A minibinder against the SecDF P1 head subdomain

The surface covered by this binder is the exposed edge of a β-sheet and an adjoining nonpolar patch between helices and strands. It belongs to a SecDF P1 head subdomain domain-containing protein from the Rhizobium/Agrobacterium group.

Target sequence: MFGETSQQGSVLVRLDRERAQAFAKFTRDHLQKPINILIDGEVSATRVIRDPVVSGSFPISGLASAKAADALSARLASGRSVLTVAPAD

Starting binder, 63 residues: SILTLRVVGVLSYKKYEYEDDEYRYYKFLFKDVKGNEYVGYAILRKTDTNLEDFYKKVFELIQ

Structure prediction before any mutation:
């Protein structure tokens, strides 16, 4: 009952430079607005943009467990999954 | 307005390993797309509830 549900996991992604610049503009254009984070076309998380993301890195939070975070990180690091973002409104 | 992102590295972590009266102790695992793995550690005050600045610092360290 208590195993991995007591430790919530997160995944922090680093983007390449060109996509990081595009994401910085995207986040500026959607300040205070929700965005969907999609993996292979399925919404994985919805986040409200509070600050522009100019560093080229951002978190995917709210995952059910550390195991879920590790599985997602392996998928993204493999290059086999498509990561997209879109306005949620 | 759909934007495709290209990942070059991914970091995963547990919320924290343990805590004392004042601090929480974190262990991080980073994987890049080249297959390298790195372990990192951080100590944050329990009153620090915003981890976004910390996330940015972690990626600065592994660049």
């Amino acid at each position: 009952m208590f195993g991995e549900t007591s430790q919530q996991g997160s995944v922090l992604v680093r983007l390449d430079r060109e996509r990081a610049q595009a994401f910085a503009k995207f986040t500026r254009d959607h300040l205070q607005k929700p965005i969907n984070i999609l993996i292979d076309g399925e919404v994985s998380a919805t986040r409200v943009i509070r600050d522009p993301v100019v560093s080229g890195s951002f978190p995917i939070s709210g995952l059910a467990s550390a195991k879920a975070a590790d599985a997602l990180s392996a998928r993204l690091a493999s290059g086999r999954s498509v990561l997209t973002v879109a306005p949620a409104d | 307005s759909i934007l495709t992102l290209r990942v070059v590295g991914v970091l995963s972590y547990k919320k924290y390993e343990y805590e004392d009266d004042e601090y929480r102790y974190y262990k991080f695992l980073f994987k890049d797309v080249k297959g390298n793995e790195y372990v990192g550690y951080a100590i944050l005050r329990k009153t620090d509830t915003n981890l976004e600045d910390f996330y940015k610092k972690v990626f600065e360290l592994i660049q």

The binder's N-terminal loop lies across the patch, its first strand pairs with the target strand running from Ser10 to Arg14, and its helix rests alongside. All structures and effects here come from computational prediction, and none has been confirmed by experiment. Each variant is compared with the baseline, the best design up to that point.

Leu5Arg scores below the starting design. Binder Leu5 lies against target Leu15, Phe23, Phe58, Leu83 and Val85, and its backbone hydrogen-bonds to Leu83. With arginine, the model finds no reliable placement for the binder. A charged group is probably hard to accommodate among side chains that cannot replace its contacts with water. Leucine stays.

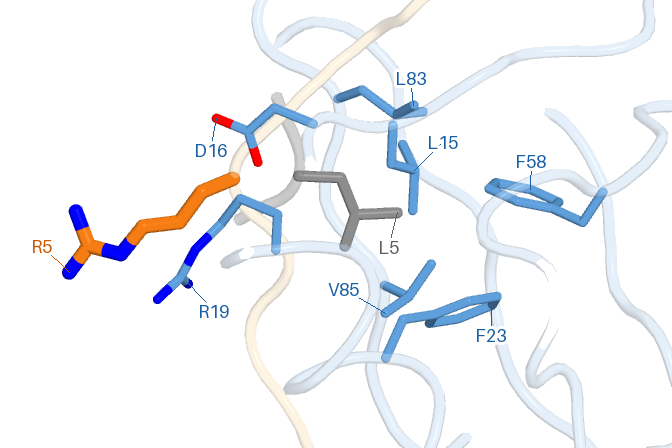
Leu5Arg is overlaid on the earlier pose near target Leu15, Phe23, Phe58, Leu83 and Val85, with the old side chain gray, the new one orange and target residues blue. Dashes in these pictures mark polar contacts in a single prediction; a bond that most other predictions lack is treated as absent in the text.

Leu11Met with Tyr55Gln is predicted to be tolerated. Methionine keeps the backbone hydrogen bond from binder position 11 to target Leu12 and adds packing against it, while glutamine only grazes Leu12, where the tyrosine had rested. A gain and a loss may cancel, or both may be unimportant. Neither mutation is retained.

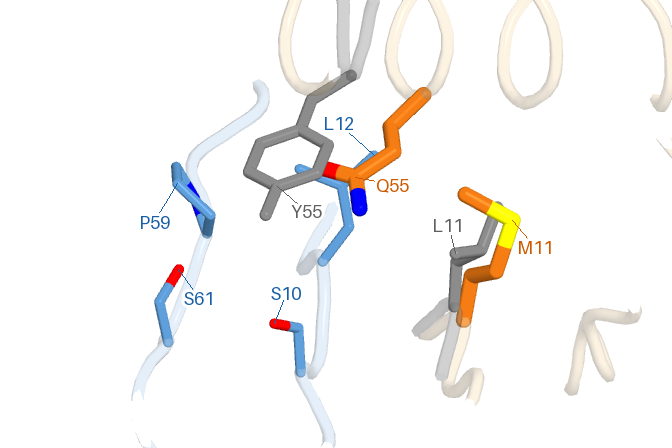
Leu11Met and Tyr55Gln are shown with target Ser10, Leu12, Pro59 and Ser61.

Phe59Tyr scores level with the baseline. From the binder's helix, Phe59 covers target Leu12, Val13, Arg14 and Ser57. Tyrosine concentrates on Arg14, with packing and a hydrogen bond, an exchange of broad contact for a polar one that brings no evident benefit. The baseline is unchanged.

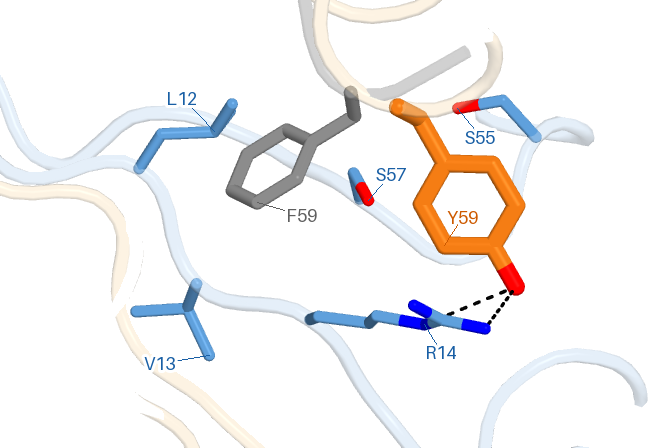
Phe59Tyr is shown with target Leu12, Val13, Arg14, Ser55 and Ser57.

Val39Ile makes no appreciable difference to predicted binding. Neither residue, on the binder's third strand, makes lasting contact with the target, so the added methylene has nothing there to engage. It is not adopted.

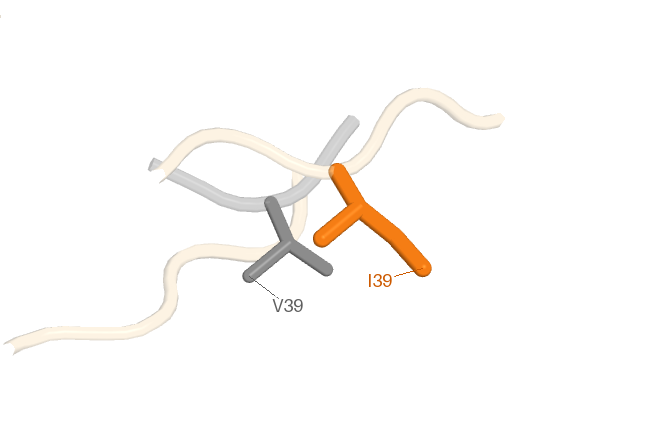
Val39Ile is shown with no target residue close enough to be drawn.

For Phe59Val, the score is again about that of the baseline. The smaller side chain still reaches target Leu12 and Ser57 but gives up Val13 and Arg14. Binder Phe30 now meets Arg14, and this and other rearrangements may compensate for the missing ring. Phenylalanine remains.

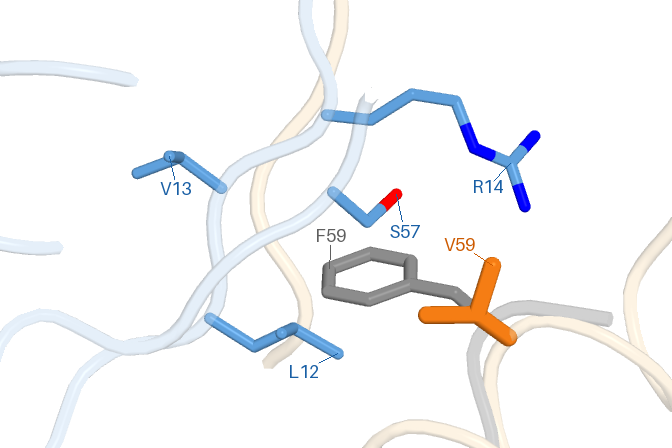
Phe59Val is shown with target Leu12, Val13, Arg14 and Ser57.

With Tyr16Val and Tyr55Phe together, predicted binding is much stronger, and the pair enters the baseline. The local contacts do little to explain this. Binder Tyr16, on the first strand, only brushes target Gln7, and valine has no persistent partner; Phe55 touches target Leu12 more lightly than tyrosine did. Elsewhere, binder Val7 gains target Leu76, and binder Phe59 and Ile62 form backbone hydrogen bonds to target Arg14, although binder Val10 and Tyr13 each give up an interaction. The binder may be seated better as a whole, but neither mutation can be credited separately.

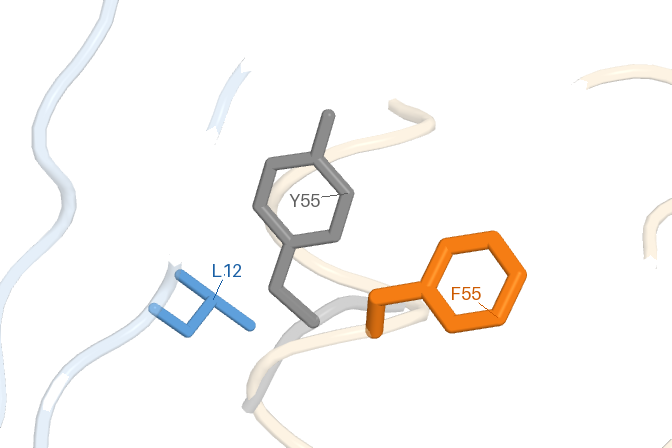
Tyr55Phe is shown beside target Leu12, with the old binder overlaid on the new pose.

Leu11Pro is predicted to be severely damaging and is rejected. In the baseline, binder Leu11 packs against target Leu12 and pairs with its backbone; with proline, no dependable pose emerges. Proline lacks an amide hydrogen and restricts the backbone, so it probably breaks the strand pairing that methionine was able to preserve.

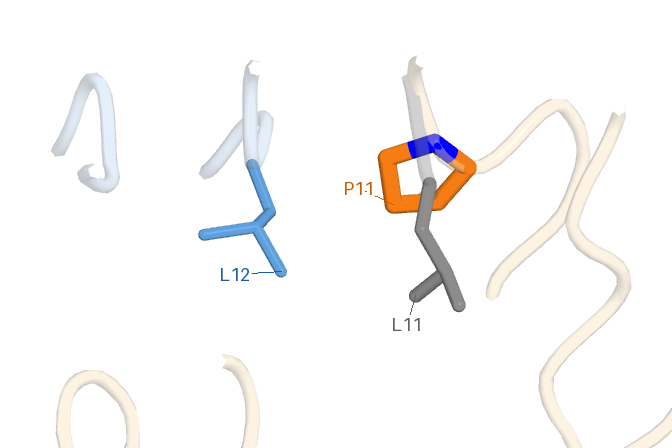
Leu11Pro is shown next to target Leu12.

Glu52Asp is superior by the score and is carried forward. Glutamate at this position in the binder's helix rests against target Pro59. Aspartate keeps that contact and adds hydrogen bonds to target Ser10 and Ser61, while binder Tyr13 gains packing on target Leu12. The charge is the same, so the shorter reach may be what suits this site, placing the carboxylate near the serine hydroxyls.

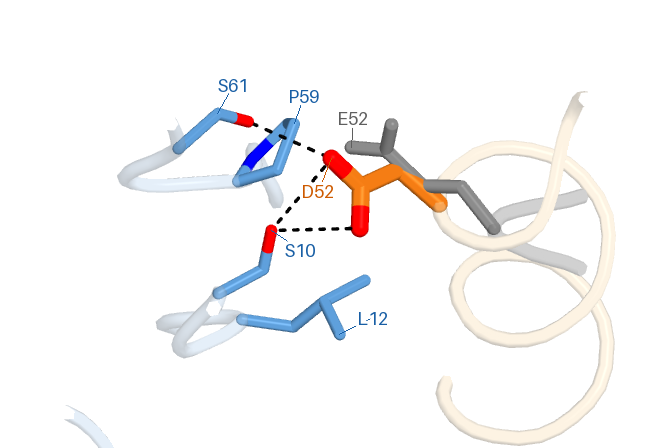
Glu52Asp is shown with target Ser10, Leu12, Pro59 and Ser61.

Ile2Glu leaves predicted binding essentially as it was. Near the tip of the binder's loop, isoleucine lies on target Thr84, whereas glutamate only skims Val85 and Ala86. The position is probably exposed enough for a charge to stay solvated. The baseline keeps isoleucine.

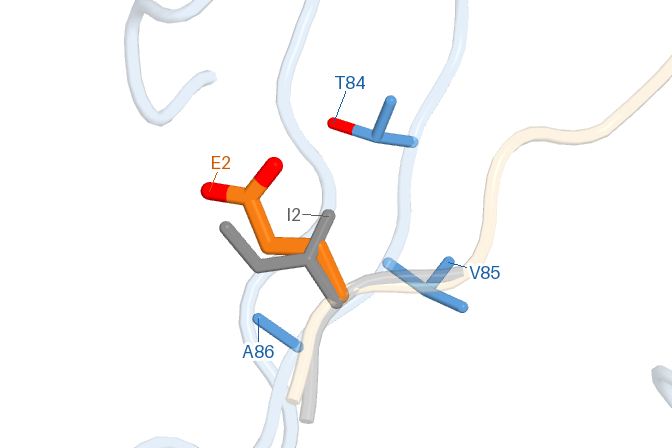
Ile2Glu is shown with target Thr84, Val85 and Ala86.

Tyr18Glu scores above the baseline and replaces it. Neither side chain at this position of the binder's first strand holds a contact with the target, so the effect appears indirect. Earlier in the strand, binder Tyr13 gains backbone pairing with target Ser10, binder Ser12 gains target Ala69, and binder Val10 trades target Val11 and Leu76 for Ala77; binder Leu11 loses its packing on target Leu12. More complete strand pairing could account for the gain, though the contacts do not show how glutamate brings it about.

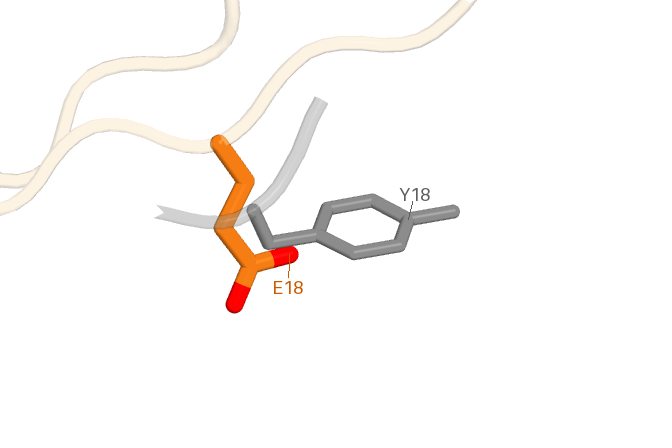
Tyr18Glu is shown with the old binder overlaid on the new pose and no target residue near enough to be drawn.

Thr4Ile combined with Tyr13Phe is neutral by the score and is not kept. Binder position 4 retains its backbone hydrogen bond to target Arg19 and its packing on Thr84. Binder Phe13, like tyrosine, pairs with target Ser10 and covers Ser10, Val11, Leu12 and Pro59. Both hydroxyls seem dispensable in this baseline.

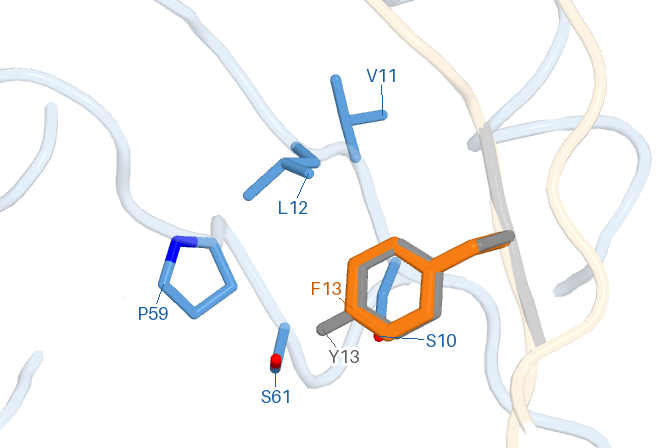
Tyr13Phe is shown with target Ser10, Val11, Leu12, Pro59 and Ser61.

Ser1Tyr with Val8Gln makes predicted binding much weaker, and both are discarded. The binder's first residue moves from target Pro87 to Phe26. Glutamine at binder position 8 preserves the backbone bond to target Arg14 and the contact with Asp16, but loses valine's packing on Arg14 and Leu15; binder Val7 also leaves target Val13. Removing a compact, strand-favoring residue is a plausible cause, although the terminal tyrosine may contribute.

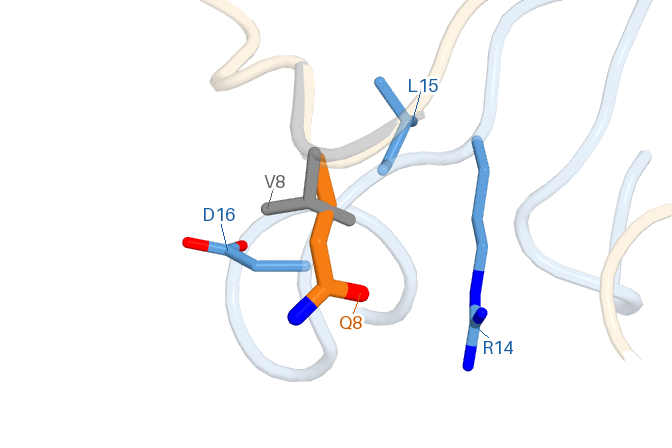
Val8Gln is shown with target Arg14, Leu15 and Asp16.

Phe59Tyr, applied to the present baseline, scores below it and is set aside. The ring still covers target Leu12, Val13, Arg14 and Ser57, and a hydrogen bond forms to the Leu12 backbone, so no lost contact explains the decline. Since the same mutation was neutral earlier, the cost of accommodating the hydroxyl seems to depend on the rest of the binder.

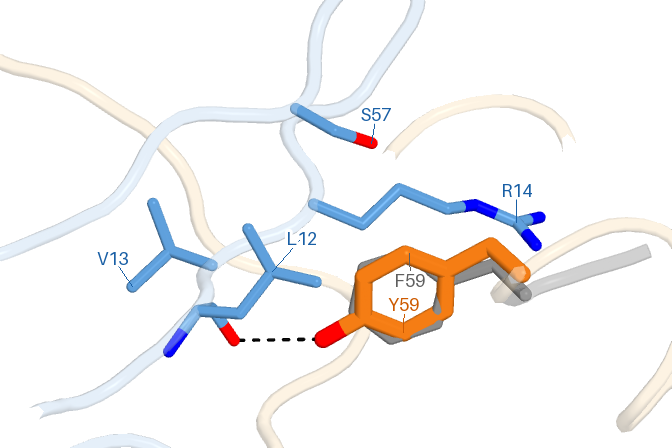
Phe59Tyr is shown against target Leu12, Val13, Arg14 and Ser57.

Leu5Glu is far inferior by the score, and the baseline stands. Glutamate abandons the nonpolar cluster and the backbone bond to target Leu83, making only glancing contact with Arg19. The pose shifts, pulling binder Ile2 off target Thr84 and binder Leu3 off target Ala22 and Phe23. Together with the arginine variant, this suggests that the site disfavors charge of either sign.

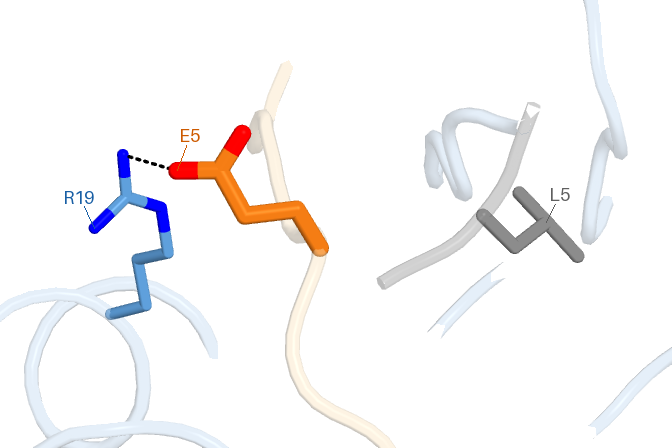
Leu5Glu is shown near target Arg19, with the old binder overlaid on the new pose.

Thr4Leu is predicted to be tolerated without advantage, so threonine stays. As with isoleucine, the backbone hydrogen bond to target Arg19 and the packing on Thr84 persist. This binder position appears to ask little of its side chain.

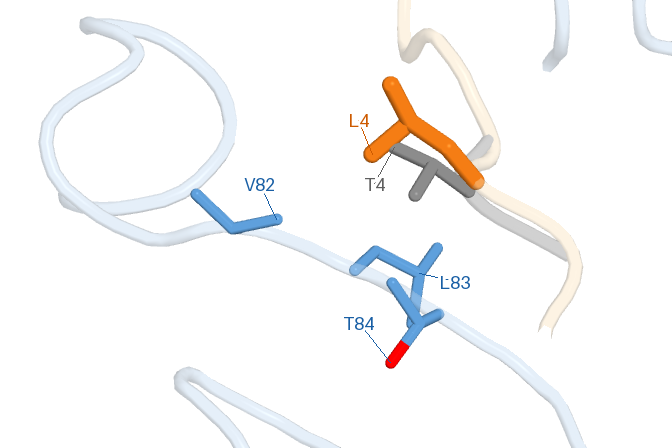
Thr4Leu is shown with target Val82, Leu83 and Thr84.

Leu5Ala with Asp52Asn gives weaker predicted binding and is not retained. Alanine keeps the backbone bond to target Leu83, but of leucine's packing partners it reaches only Leu15. Binder Leu3 also loses target Phe26, and binder Thr4 its bond to target Arg19. Binder Asp52 by now only brushes the target between Pro52 and Ser57, and asparagine hydrogen-bonds to the Pro52 backbone. An underfilled pocket is the likelier cause, but the two mutations are not separated.

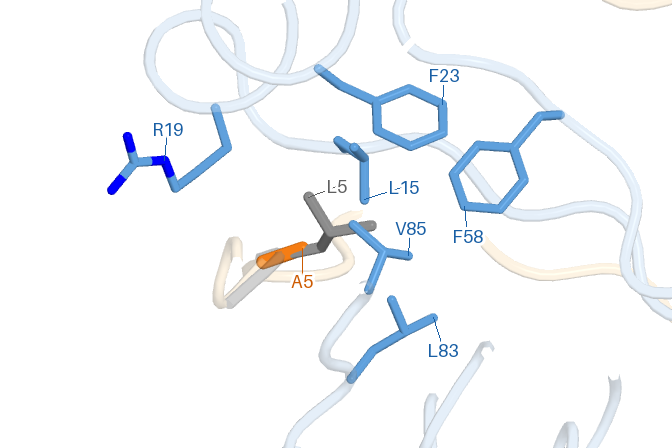
Leu5Ala is shown with target Leu15, Arg19, Phe23, Phe58, Leu83 and Val85.

Phe59Met scores on a par with the baseline and is not adopted. Methionine keeps contact with target Leu12 and Arg14 while releasing Val13 and Ser57. As with valine, a nonpolar side chain seems sufficient without an aromatic ring.

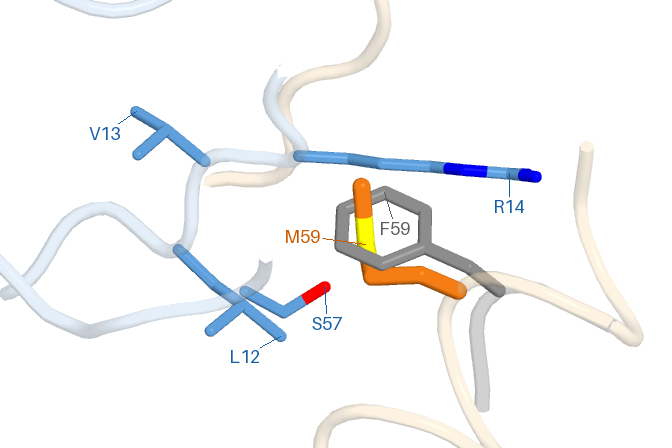
Phe59Met is shown with target Leu12, Val13, Arg14 and Ser57.

The best design overall carries Tyr16Val, Tyr18Glu, Glu52Asp and Tyr55Phe. It scores far above the starting binder, and its interface is predicted with confidence.

Final sequence: SILTLRVVGVLSYKKVEEEDDEYRYYKFLFKDVKGNEYVGYAILRKTDTNLDDFFKKVFELIQ

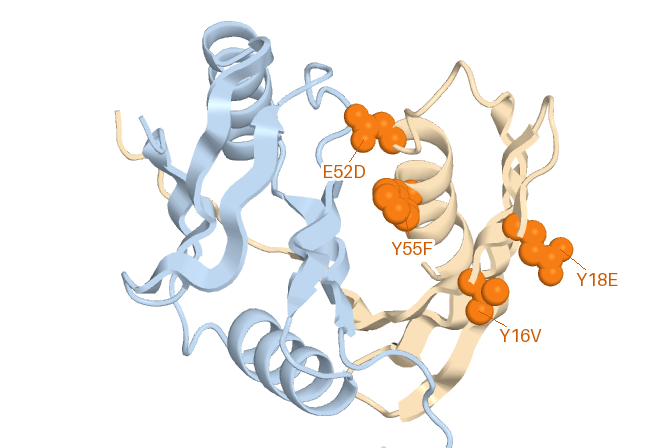
The final complex is shown with the target pale blue, the binder pale orange and the side chains that differ from the start as orange spheres.

On this target, the predictions favor a nonpolar anchor joined to an uninterrupted paired strand. Binder position 5 is best served, among the residues tried, by leucine, which fills the site formed by target Leu15, Phe23, Phe58, Leu83 and Val85; Leu3 covers the patch beside it. Binder residues 6, 8, 9, 11 and 13 pair their backbones with target Asp16, Arg14, Leu12 and Ser10, and binder Arg6 and Lys31 meet the target's acidic Asp16, Glu18 and Asp70. An aromatic ring at binder position 13 and nonpolar side chains at 55 and 59 cover the region around target Leu12, while positions 2 and 4 are permissive.

The predictions also favor aspartate over glutamate at binder position 52, glutamate over tyrosine at 18, and Val16 together with Phe55, although positions 16, 18 and 52 hold no firm target contact in the final model. They argue against charge at position 5, proline at 11 and, in the improved binder, tyrosine at 59. Less certainly, because each was tried only in a pair, they also argue against alanine at 5 and glutamine at 8.